Nanobody Replacements at a Ferredoxin Interface

The starting design is a nanobody (VHH) that sits against a ferredoxin from Alphaproteobacteria, using its three CDR loops and part of its framework. All structures and binding outcomes here are computed predictions, not experimental measurements.

Target sequence: MTRLVFIEPSGNRCEIDAADGESVMQAATAKGIAGIDAECGGSCMCATCHCLVVDAVNPLPDMQSAEADTLEFTAHQMHDNSRLTCQLTVTPTMDGTVFQVIGR

Starting nanobody: QVQLQESGGGLVQAGGSLRLSCAASGSISNIIIMGWYRQAPGKQRELVAAINENGITMYANSVKGRFTISRDNAANTVYLQMNSLKPEDTAVYYCNVLEEINVYGDYEYWGQGTQVTVSS

In silico complex, binder last:
């Protein structure tokens, strides 16, 4: 189990235990984290799982071009620390990572 | 509910042109992306072109320079002008619409598909 922290749109901080191997979005949705919505319907162009990485002990995996393209095309604003949590797989190296939920 | 009505497919000789249309109707609040995808037999569905609410376009590399996407926001309609068609463009073409519910959620709609066949 890997510990993840989410800052919900309200400002509430929520700590969850996530199973290794699932996506960060799946872990957040399973625990009811506000502001992270259902998966997009097959186009892969939605950005509803958009979060900012506010703090991380270890570097997260590099953003691949498809993730960057989706953020640039679909998100209201892409930030230097933007990630699509559906593209992040939970690993023990992510322990203590803090995500800010911002949506599209 | 949003309904999508596609038109413009058909059979055309290589080097020819077709124009696809997709009109979205129904209870529509905020369409953020309209696009075209295609699926040839035995292949996965792939993006052809998309246009966002700001008019920015995205194209598959295989169609750049030949296909042009545009939208008419007043009519909630997206178009795909396909020029210099090749046999490898043969596929079922699907209209796709992404409606934003709020910044945290959306709805995605797909058309029924229209066959495009390019003969050599």
């Amino acid at each position: 189990m890997t510990r993840l922290v989410f800052i919900e749109p309200s400002g509430n901080r929520c700590e969850i235990d996530a199973a290794d191997g699932e996506s960060v979005m799946q872990a957040a949705t399973a625990k009811g984290i506000a502001g992270i919505d259902a998966e997009c319907g097959g186009s892969c162009m939605c950005a509803t799982c958009h979060c900012l990485v506010v703090d991380a002990v270890n570097p997260l995996p590099d953003m691949q071009s498809a993730e960057a393209d989706t953020l640039e095309f679909t998100a209201h604003q892409m930030h230097d620390n933007s990630r699509l949590t559906c593209q992040l797989t939970v690993t023990p190296t992510m322990d203590g990572t803090v995500f800010q939920v911002i949506g599209r | 509910q949003v309904q999508l009505q596609e038109s413009g497919g058909g059979l055309v000789q290589a080097g020819g042109s077709l124009r696809l249309s997709c009109a979205a109707s129904g209870s529509i609040s905020n369409i953020i992306i309209m696009g075209w995808y295609r699926q040839a037999p035995g292949k996965q569905r792939e993006l052809v072109a998309a246009i966002n609410e700001n008019g920015i376009t995205m194209y598959a590399n295989s169609v750049k320079g030949r296909f042009t996407i545009s939208r008419d926001n007043a009519a909630n309609t997206v178009y795909l002008q396909m020029n210099s068609l090749k046999p490898e463009d043969t596929a079922v073409y699907y209209c796709n619409v992404l409606e934003e519910i709020n910044v945290y959620g959306d709805y995605e709609y797909w058309g029924q598909g229209t066959q495009v066949t390019v003969s050599s």

Numbering runs sequentially along each chain and follows no antibody scheme. Binder I33, A50, N52 and M58 gather around target F73, while binder E53 and E100 form salt bridges with target R104. CDR3 reaches from target C46 to the surface around target P9, and framework residues Y37 and W110 meet the target loop carrying S43. This nanobody is the first working design, the baseline that each variant must beat to take its place.

1. Problem: In CDR3, N96 grazes target S43, L98 rests on target C46, and E108 hydrogen-bonds to target G41 and S43. Is N96→S/L98→T/E108→K harmful or helpful to the complex? Solution: Harmful, by prediction. No reliable pose emerges. Lysine cannot accept hydrogen bonds as glutamate does, and threonine offers less nonpolar surface than leucine, so either could contribute.

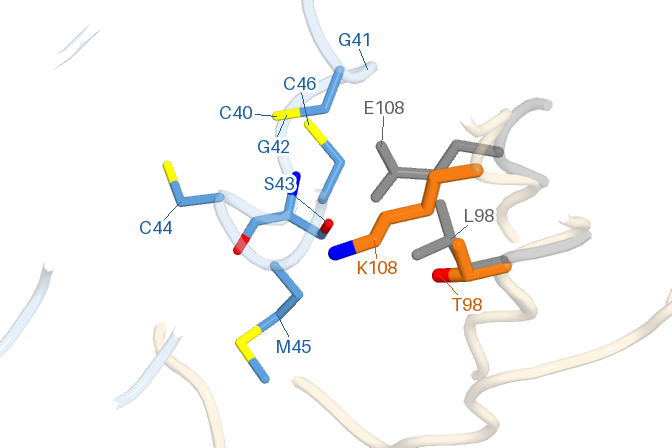
E108→K and L98→T overlaid on the earlier pose, with old side chains gray, new ones orange, and target residues C40 through C46 blue. The close-ups each come from a single predicted structure, whose polar contacts are dashed; a bond that most other predictions lack is treated as absent in the text.

2. Problem: Binder A50, in CDR2, touches target F73. In CDR3, V103 bonds backbone to backbone with target R104, and D106 brushes target D37, C46 and T48. For binding, is A50→S/V103→L/D106→T an upgrade or a downgrade? Solution: Neither; a predicted sideways move. Binder S50 and L103 preserve the old contacts, and T106 settles against target C46 and T48. Binder W110 loses its hydrogen bond to target G41, so gains and losses may cancel.

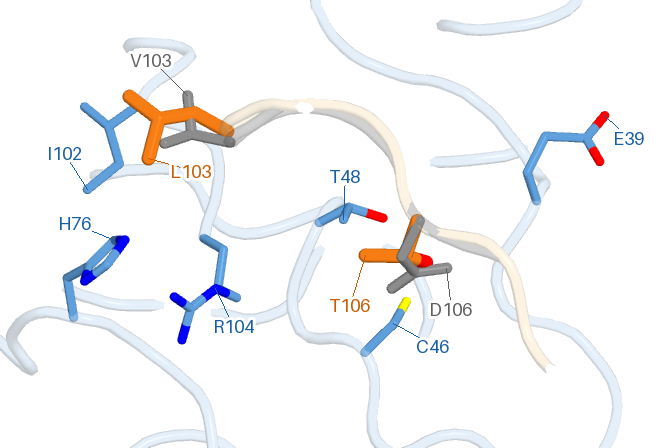
V103→L and D106→T, with target C46, T48, I102 and R104.

3. Problem: Binder I33, in CDR1, lies against target M45, F73 and T74. In CDR3, Y104 covers target P9, G35, I102 and G103, while G105 skims target D37 and T48. Would I33→K/Y104→V/G105→I hurt how the binder sticks? Solution: Yes, it is predicted to hurt badly. The pose is uncertain. A charge in a nonpolar patch, a missing ring and a less flexible loop are all plausible causes.

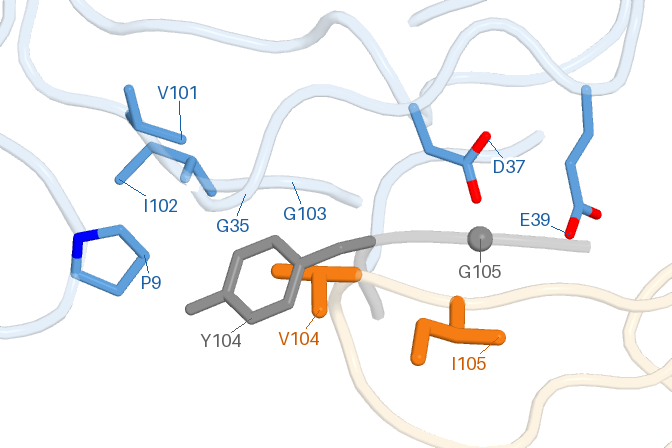
Y104→V and G105→I, with target P9, G35, D37 and I102.

4. Problem: Binder I56, in CDR2, only just reaches target F73. Is I56→K an upgrade over the working design? Solution: No, predicted binding is about level. The lysine leans on target F73 and forms a salt bridge with target E72. Such a pair may do little more than repay the cost of shedding water and ordering a flexible chain.

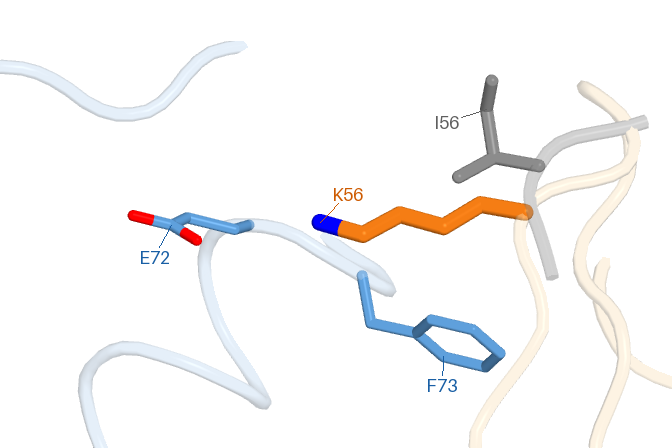
I56→K, with target E72 and F73.

5. Problem: Binder V103 holds target R104 through a backbone hydrogen bond. Is V103→Y harmful or helpful to the complex? Solution: It is computed to be harmful. The new contacts cannot be placed with confidence. Since leucine is tolerated in variant 2, the larger, rigid ring may be too much for this part of CDR3.

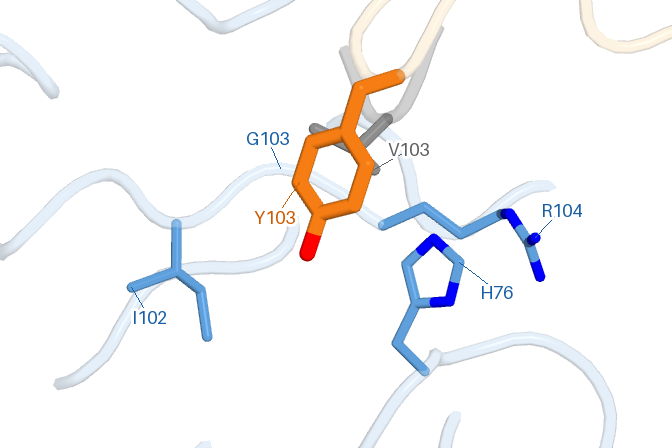
V103→Y, with target H76, I102, G103 and R104.

6. Problem: Binder I32, in CDR1, rests on target R104; binder M58, in CDR2, meets target M45 and F73; and binder Y104 covers the patch around target P9. For binding, is I32→T/M58→I/Y104→H an upgrade or a downgrade? Solution: A predicted downgrade. There is no dependable pose to inspect. Each replacement shortens a packing side chain, which may loosen the fit, but their effects cannot be separated here.

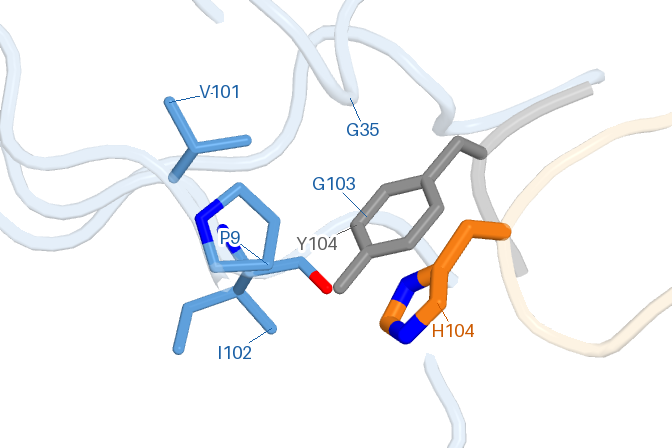
Y104→H, with target P9, G35 and V101 through G103.

7. Problem: Binder Y104 spans target P9, G35, I102 and G103. Would Y104→H alone hurt binding? Solution: Yes, it is expected to. The pose is again unsettled, but this replacement is now shown to be enough for a loss. Histidine is smaller and more polar than tyrosine, and probably covers this largely nonpolar patch less well.

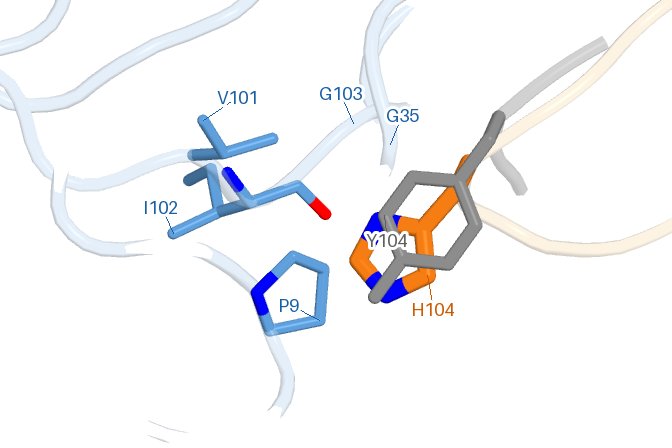
Y104→H, with target P9, G35, I102 and G103.

8. Problem: In CDR2, N52 touches target F73 and hydrogen-bonds to its backbone. In CDR3, E100 pairs with target R104, and D106 grazes target D37, C46 and T48. Is N52→V/E100→S/D106→G an upgrade over the working design? Solution: No, it is a large predicted downgrade. No trustworthy pose results. Valine has no hydrogen-bonding side chain and serine no charge, so lost polar anchors are a likely cause, though glycine may also loosen the loop.

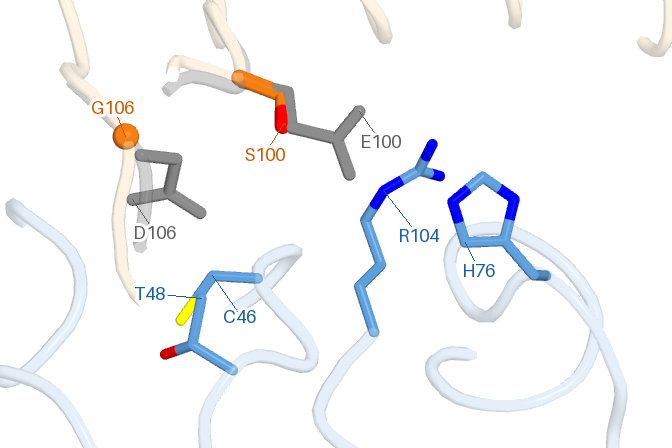
E100→S and D106→G overlaid on the earlier pose, with target C46, T48, H76 and R104.

9. Problem: Binder T57, in CDR2, brushes target F73, binder V103 bonds to the backbone of target R104, and binder Y104 lies across the target's P9 patch. Is T57→D/V103→L/Y104→K harmful or helpful to the complex? Solution: Harmful, as modelled. The arrangement is too uncertain to read. Variant 7 makes the missing tyrosine a suspect, without clearing the other replacements. The starting nanobody is still the working design.

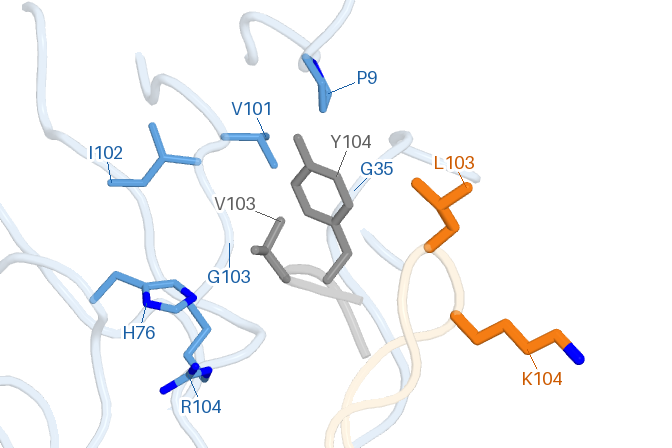
Y104→K and V103→L overlaid on the earlier pose, with target P9, G35, I102 and R104.

10. Problem: Binder D106 makes only glancing contact with target D37, C46 and T48. For binding, is D106→A an upgrade or a downgrade? Solution: A predicted upgrade, and A106 joins the working design. Alanine still skims target C46 and T48. Binder V103 gains packing against target G103, although binder Y37 loses its hydrogen bond to target S43. Removing a negative charge near target D37 may relieve repulsion; variants 2 and 8 remove it too, but alongside replacements that could mask a benefit.

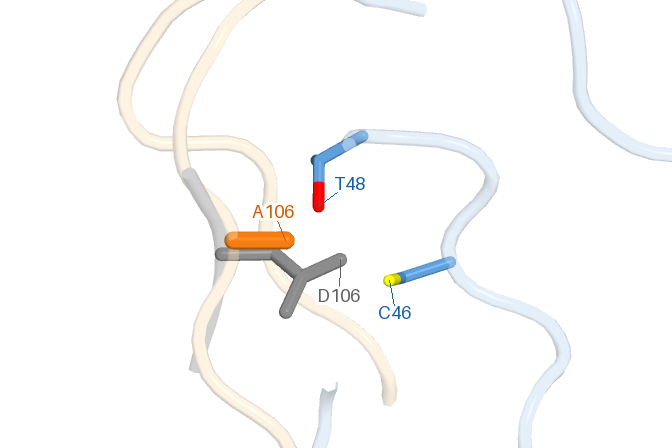
D106→A, with target C46 and T48.

11. Problem: Binder G105 now grazes only target T48. Would G105→K hurt how the binder sticks? Solution: No, it is actually predicted to help, and K105 is carried forward. The lysine lightly touches target D37 and T48. With so little packing, attraction to the aspartate is a plausible reason, and one the isoleucine of variant 3 cannot offer.

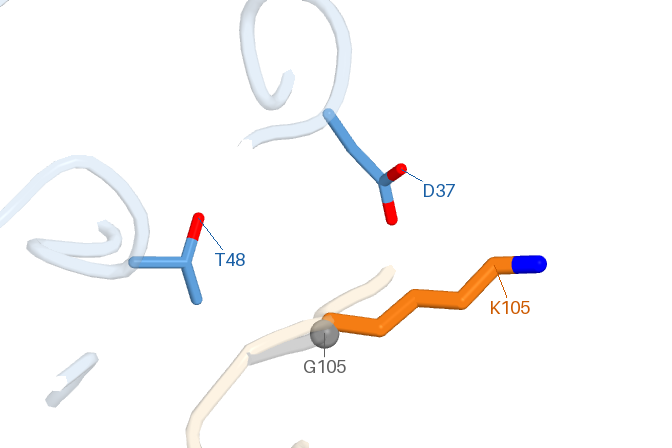
G105→K, with target D37 and T48.

12. Problem: Binder T57 sits at the fringe of target F73. Is T57→M an upgrade over the working design? Solution: No, it is a computed sideways move and is not kept. Methionine also scarcely reaches target F73, which probably explains the indifference. Elsewhere, binder V103 gains packing against target R104 without evident benefit.

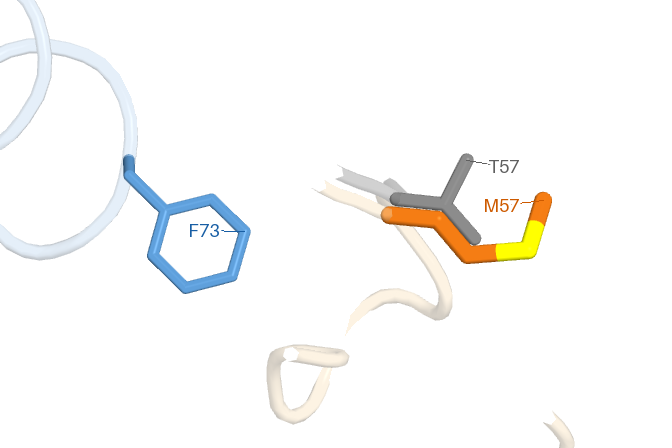
T57→M, with target F73.

13. Problem: Binder I56 brushes target F73, binder L98 rests on target M45 and C46, and its CDR3 neighbour E99 has no lasting target contact. Is I56→K/L98→I/E99→D harmful or helpful to the complex? Solution: Helpful, by prediction, and all three enter the working design. Binder K56 lies against target F73, I98 extends its packing to target C40, and D99 remains without steady contact. Binder V103 also presses on target R104. Since I56→K alone is neutral in variant 4, isoleucine's fit is an appealing explanation, but an effect of D99 on loop shape or a joint effect remains possible.

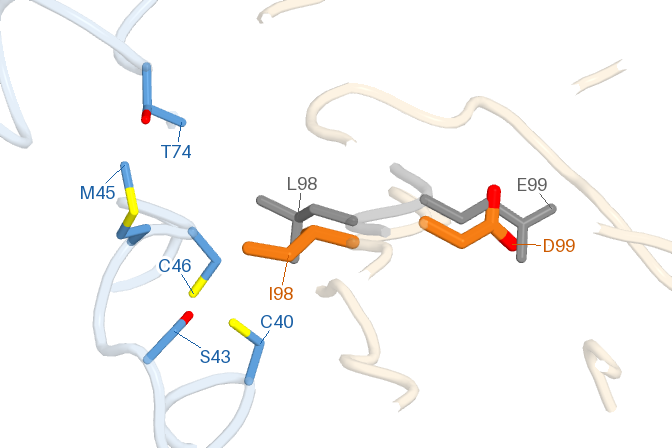
L98→I and E99→D, with target C40, M45 and C46.

14. Problem: Binder T57 still only skims target F73. For binding, is T57→L an upgrade or a downgrade? Solution: Neither; the prediction hardly moves, and threonine stays. Leucine makes the same marginal contact. A salt bridge between binder K105 and target D37, present in the current working design, disappears, suggesting that this close pairing is not essential.

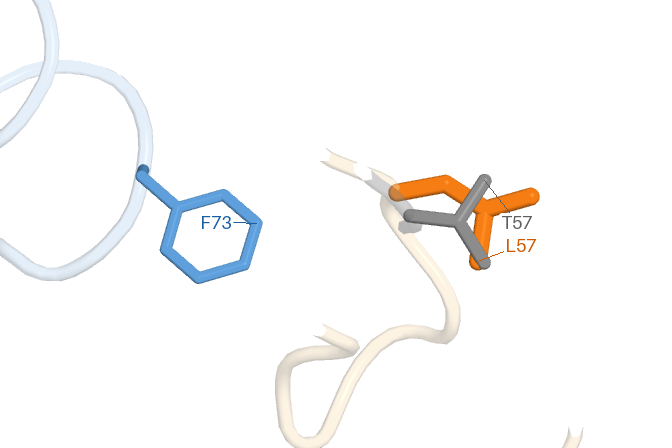
T57→L, with target F73.

15. Problem: Binder Y104 now covers target P9, G35, V101, I102 and G103. Would Y104→G hurt binding? Solution: Yes, the predicted loss is large. Glycine makes backbone hydrogen bonds with target D37 and G103, but the ring's packing is gone, and binder V103 loses both its hydrogen bond and its packing with target R104. The tyrosine appears to position the neighbouring backbone as well as cover its own patch.

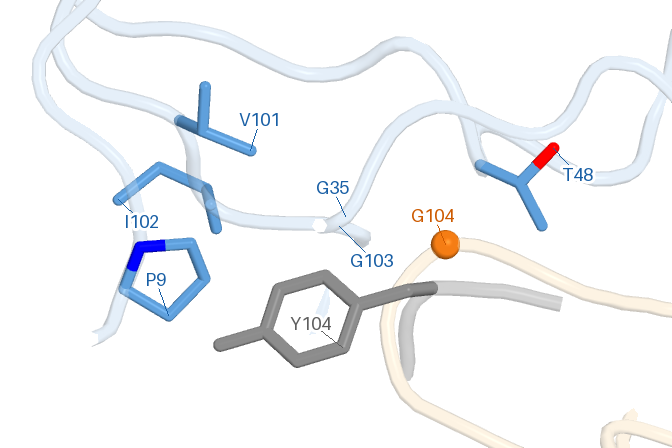
Y104→G, with target P9, G35 and V101 through G103.

16. Problem: Binder N102, in CDR3, has only faint contact with target T48. Is N102→R an upgrade over the working design? Solution: No, it is a steep downgrade in predicted binding. Arginine finds no stable partner, and binder V103 stops packing against target R104. These contacts do not explain so large a loss; the asparagine may help shape the loop.

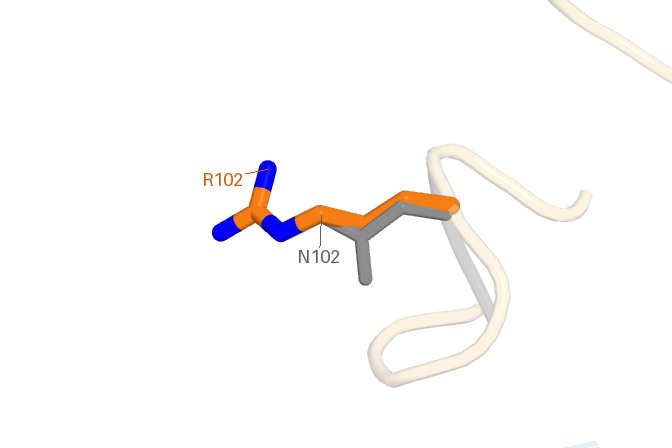
N102→R, with no target residue near enough to be drawn.

17. Problem: Binder I32 lies against target R104. Is I32→R harmful or helpful to the complex? Solution: Very harmful, as computed. The arginine hydrogen-bonds to target T74 and the backbone of target M45 and C46, but brings its positive charge close to target R104. Binder I33 loses its packing with target T74, and binder E108 loses its packing and backbone hydrogen bond with target S43. Repulsion and displaced contacts probably outweigh the new bonds.

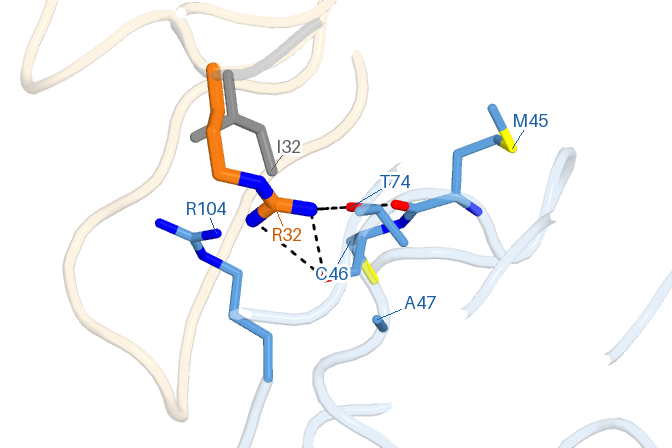
I32→R, with target M45, C46, T74 and R104.

18. Problem: Binder I32 touches target R104, binder I33 meets target M45, F73 and T74, and binder I98 meets target C40, M45 and C46. For binding, is I32→Y/I33→L/I98→L an upgrade or a downgrade? Solution: An expected downgrade. Binder Y32 adds packing with target C46 and T74 and a hydrogen bond to the C46 backbone, and binder W110 reaches target G42. However, packing is lost between binder position 33 and target T74, position 98 and target C40, and binder E100 and target R104. The ring may crowd its neighbours, or the leucines may fit less well.

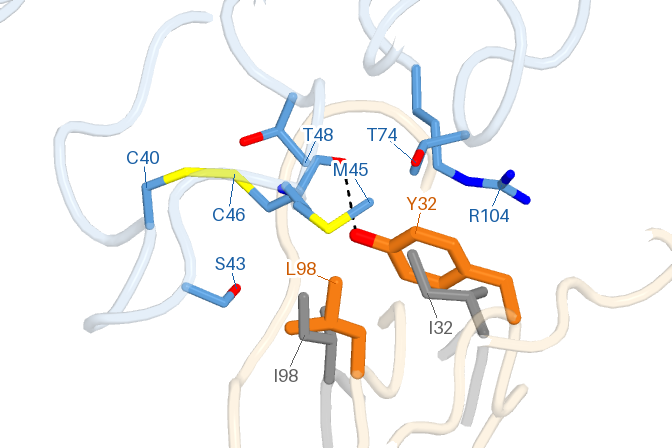
I32→Y and I98→L, with target C40, M45, C46, T74 and R104.

19. Problem: Binder Y104 spreads over target P9, G35 and V101 through G103. Would Y104→K alone hurt how the binder sticks? Solution: Yes, it is predicted to hurt greatly, so the working design stands. Lysine retains packing only with target P9 and G35, and binder K105 loses its salt bridge to target D37. A thin, charged chain seems a poor substitute for a broad ring.

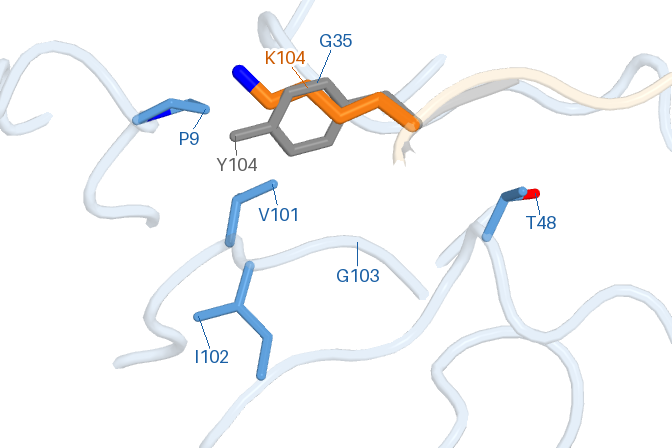
Y104→K, with target P9, G35 and V101 through G103.

The best design overall is variant 13, which carries I56→K/L98→I/E99→D/G105→K/D106→A. It is predicted to bind far better than the start, and its interface is modelled with confidence.

Final nanobody: QVQLQESGGGLVQAGGSLRLSCAASGSISNIIIMGWYRQAPGKQRELVAAINENGKTMYANSVKGRFTISRDNAANTVYLQMNSLKPEDTAVYYCNVIDEINVYKAYEYWGQGTQVTVSS

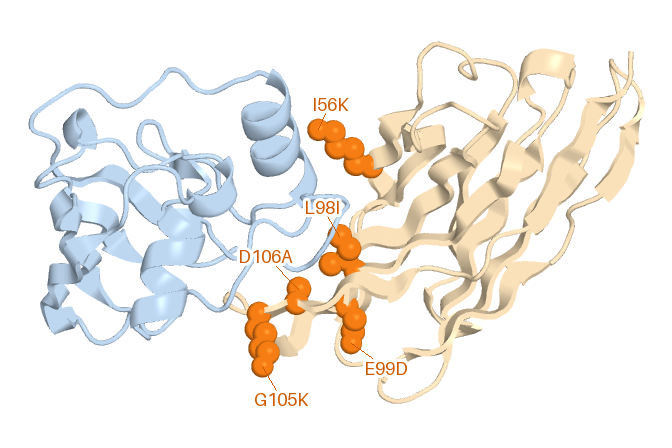
The whole final complex, with the target pale blue, the binder pale orange, and side chains that differ from the start as orange spheres.

The predictions favor tyrosine at binder position 104, covering target P9, G35 and V101 through G103; histidine, lysine and glycine each fall short on their own. Beside it, near target D37, they favor a positive K105 and a small, neutral A106. Target R104 is best met by the binder's acidic E53 and E100, its nonpolar I32 and the backbone of its V103.

Around target M45 and F73, the favored design keeps nonpolar binder I33 and M58, a small residue at 50 and the hydrogen bond from N52. Binder I98 supplies branched packing against target C40, M45 and C46, while binder E108 hydrogen-bonds to the target loop at G42 and S43, with binder W110 alongside. Support for these positions comes from modelled contacts or combined replacements, so their individual worth is less certain. Binder positions 56 and 57 tolerate the single replacements tried.

The predictions disfavor removing the binder's tyrosine at 104, placing a bulky ring at 103, or putting arginine at 102 or at 32, next to target R104. They also caution against gaining hydrogen bonds at the expense of existing packing.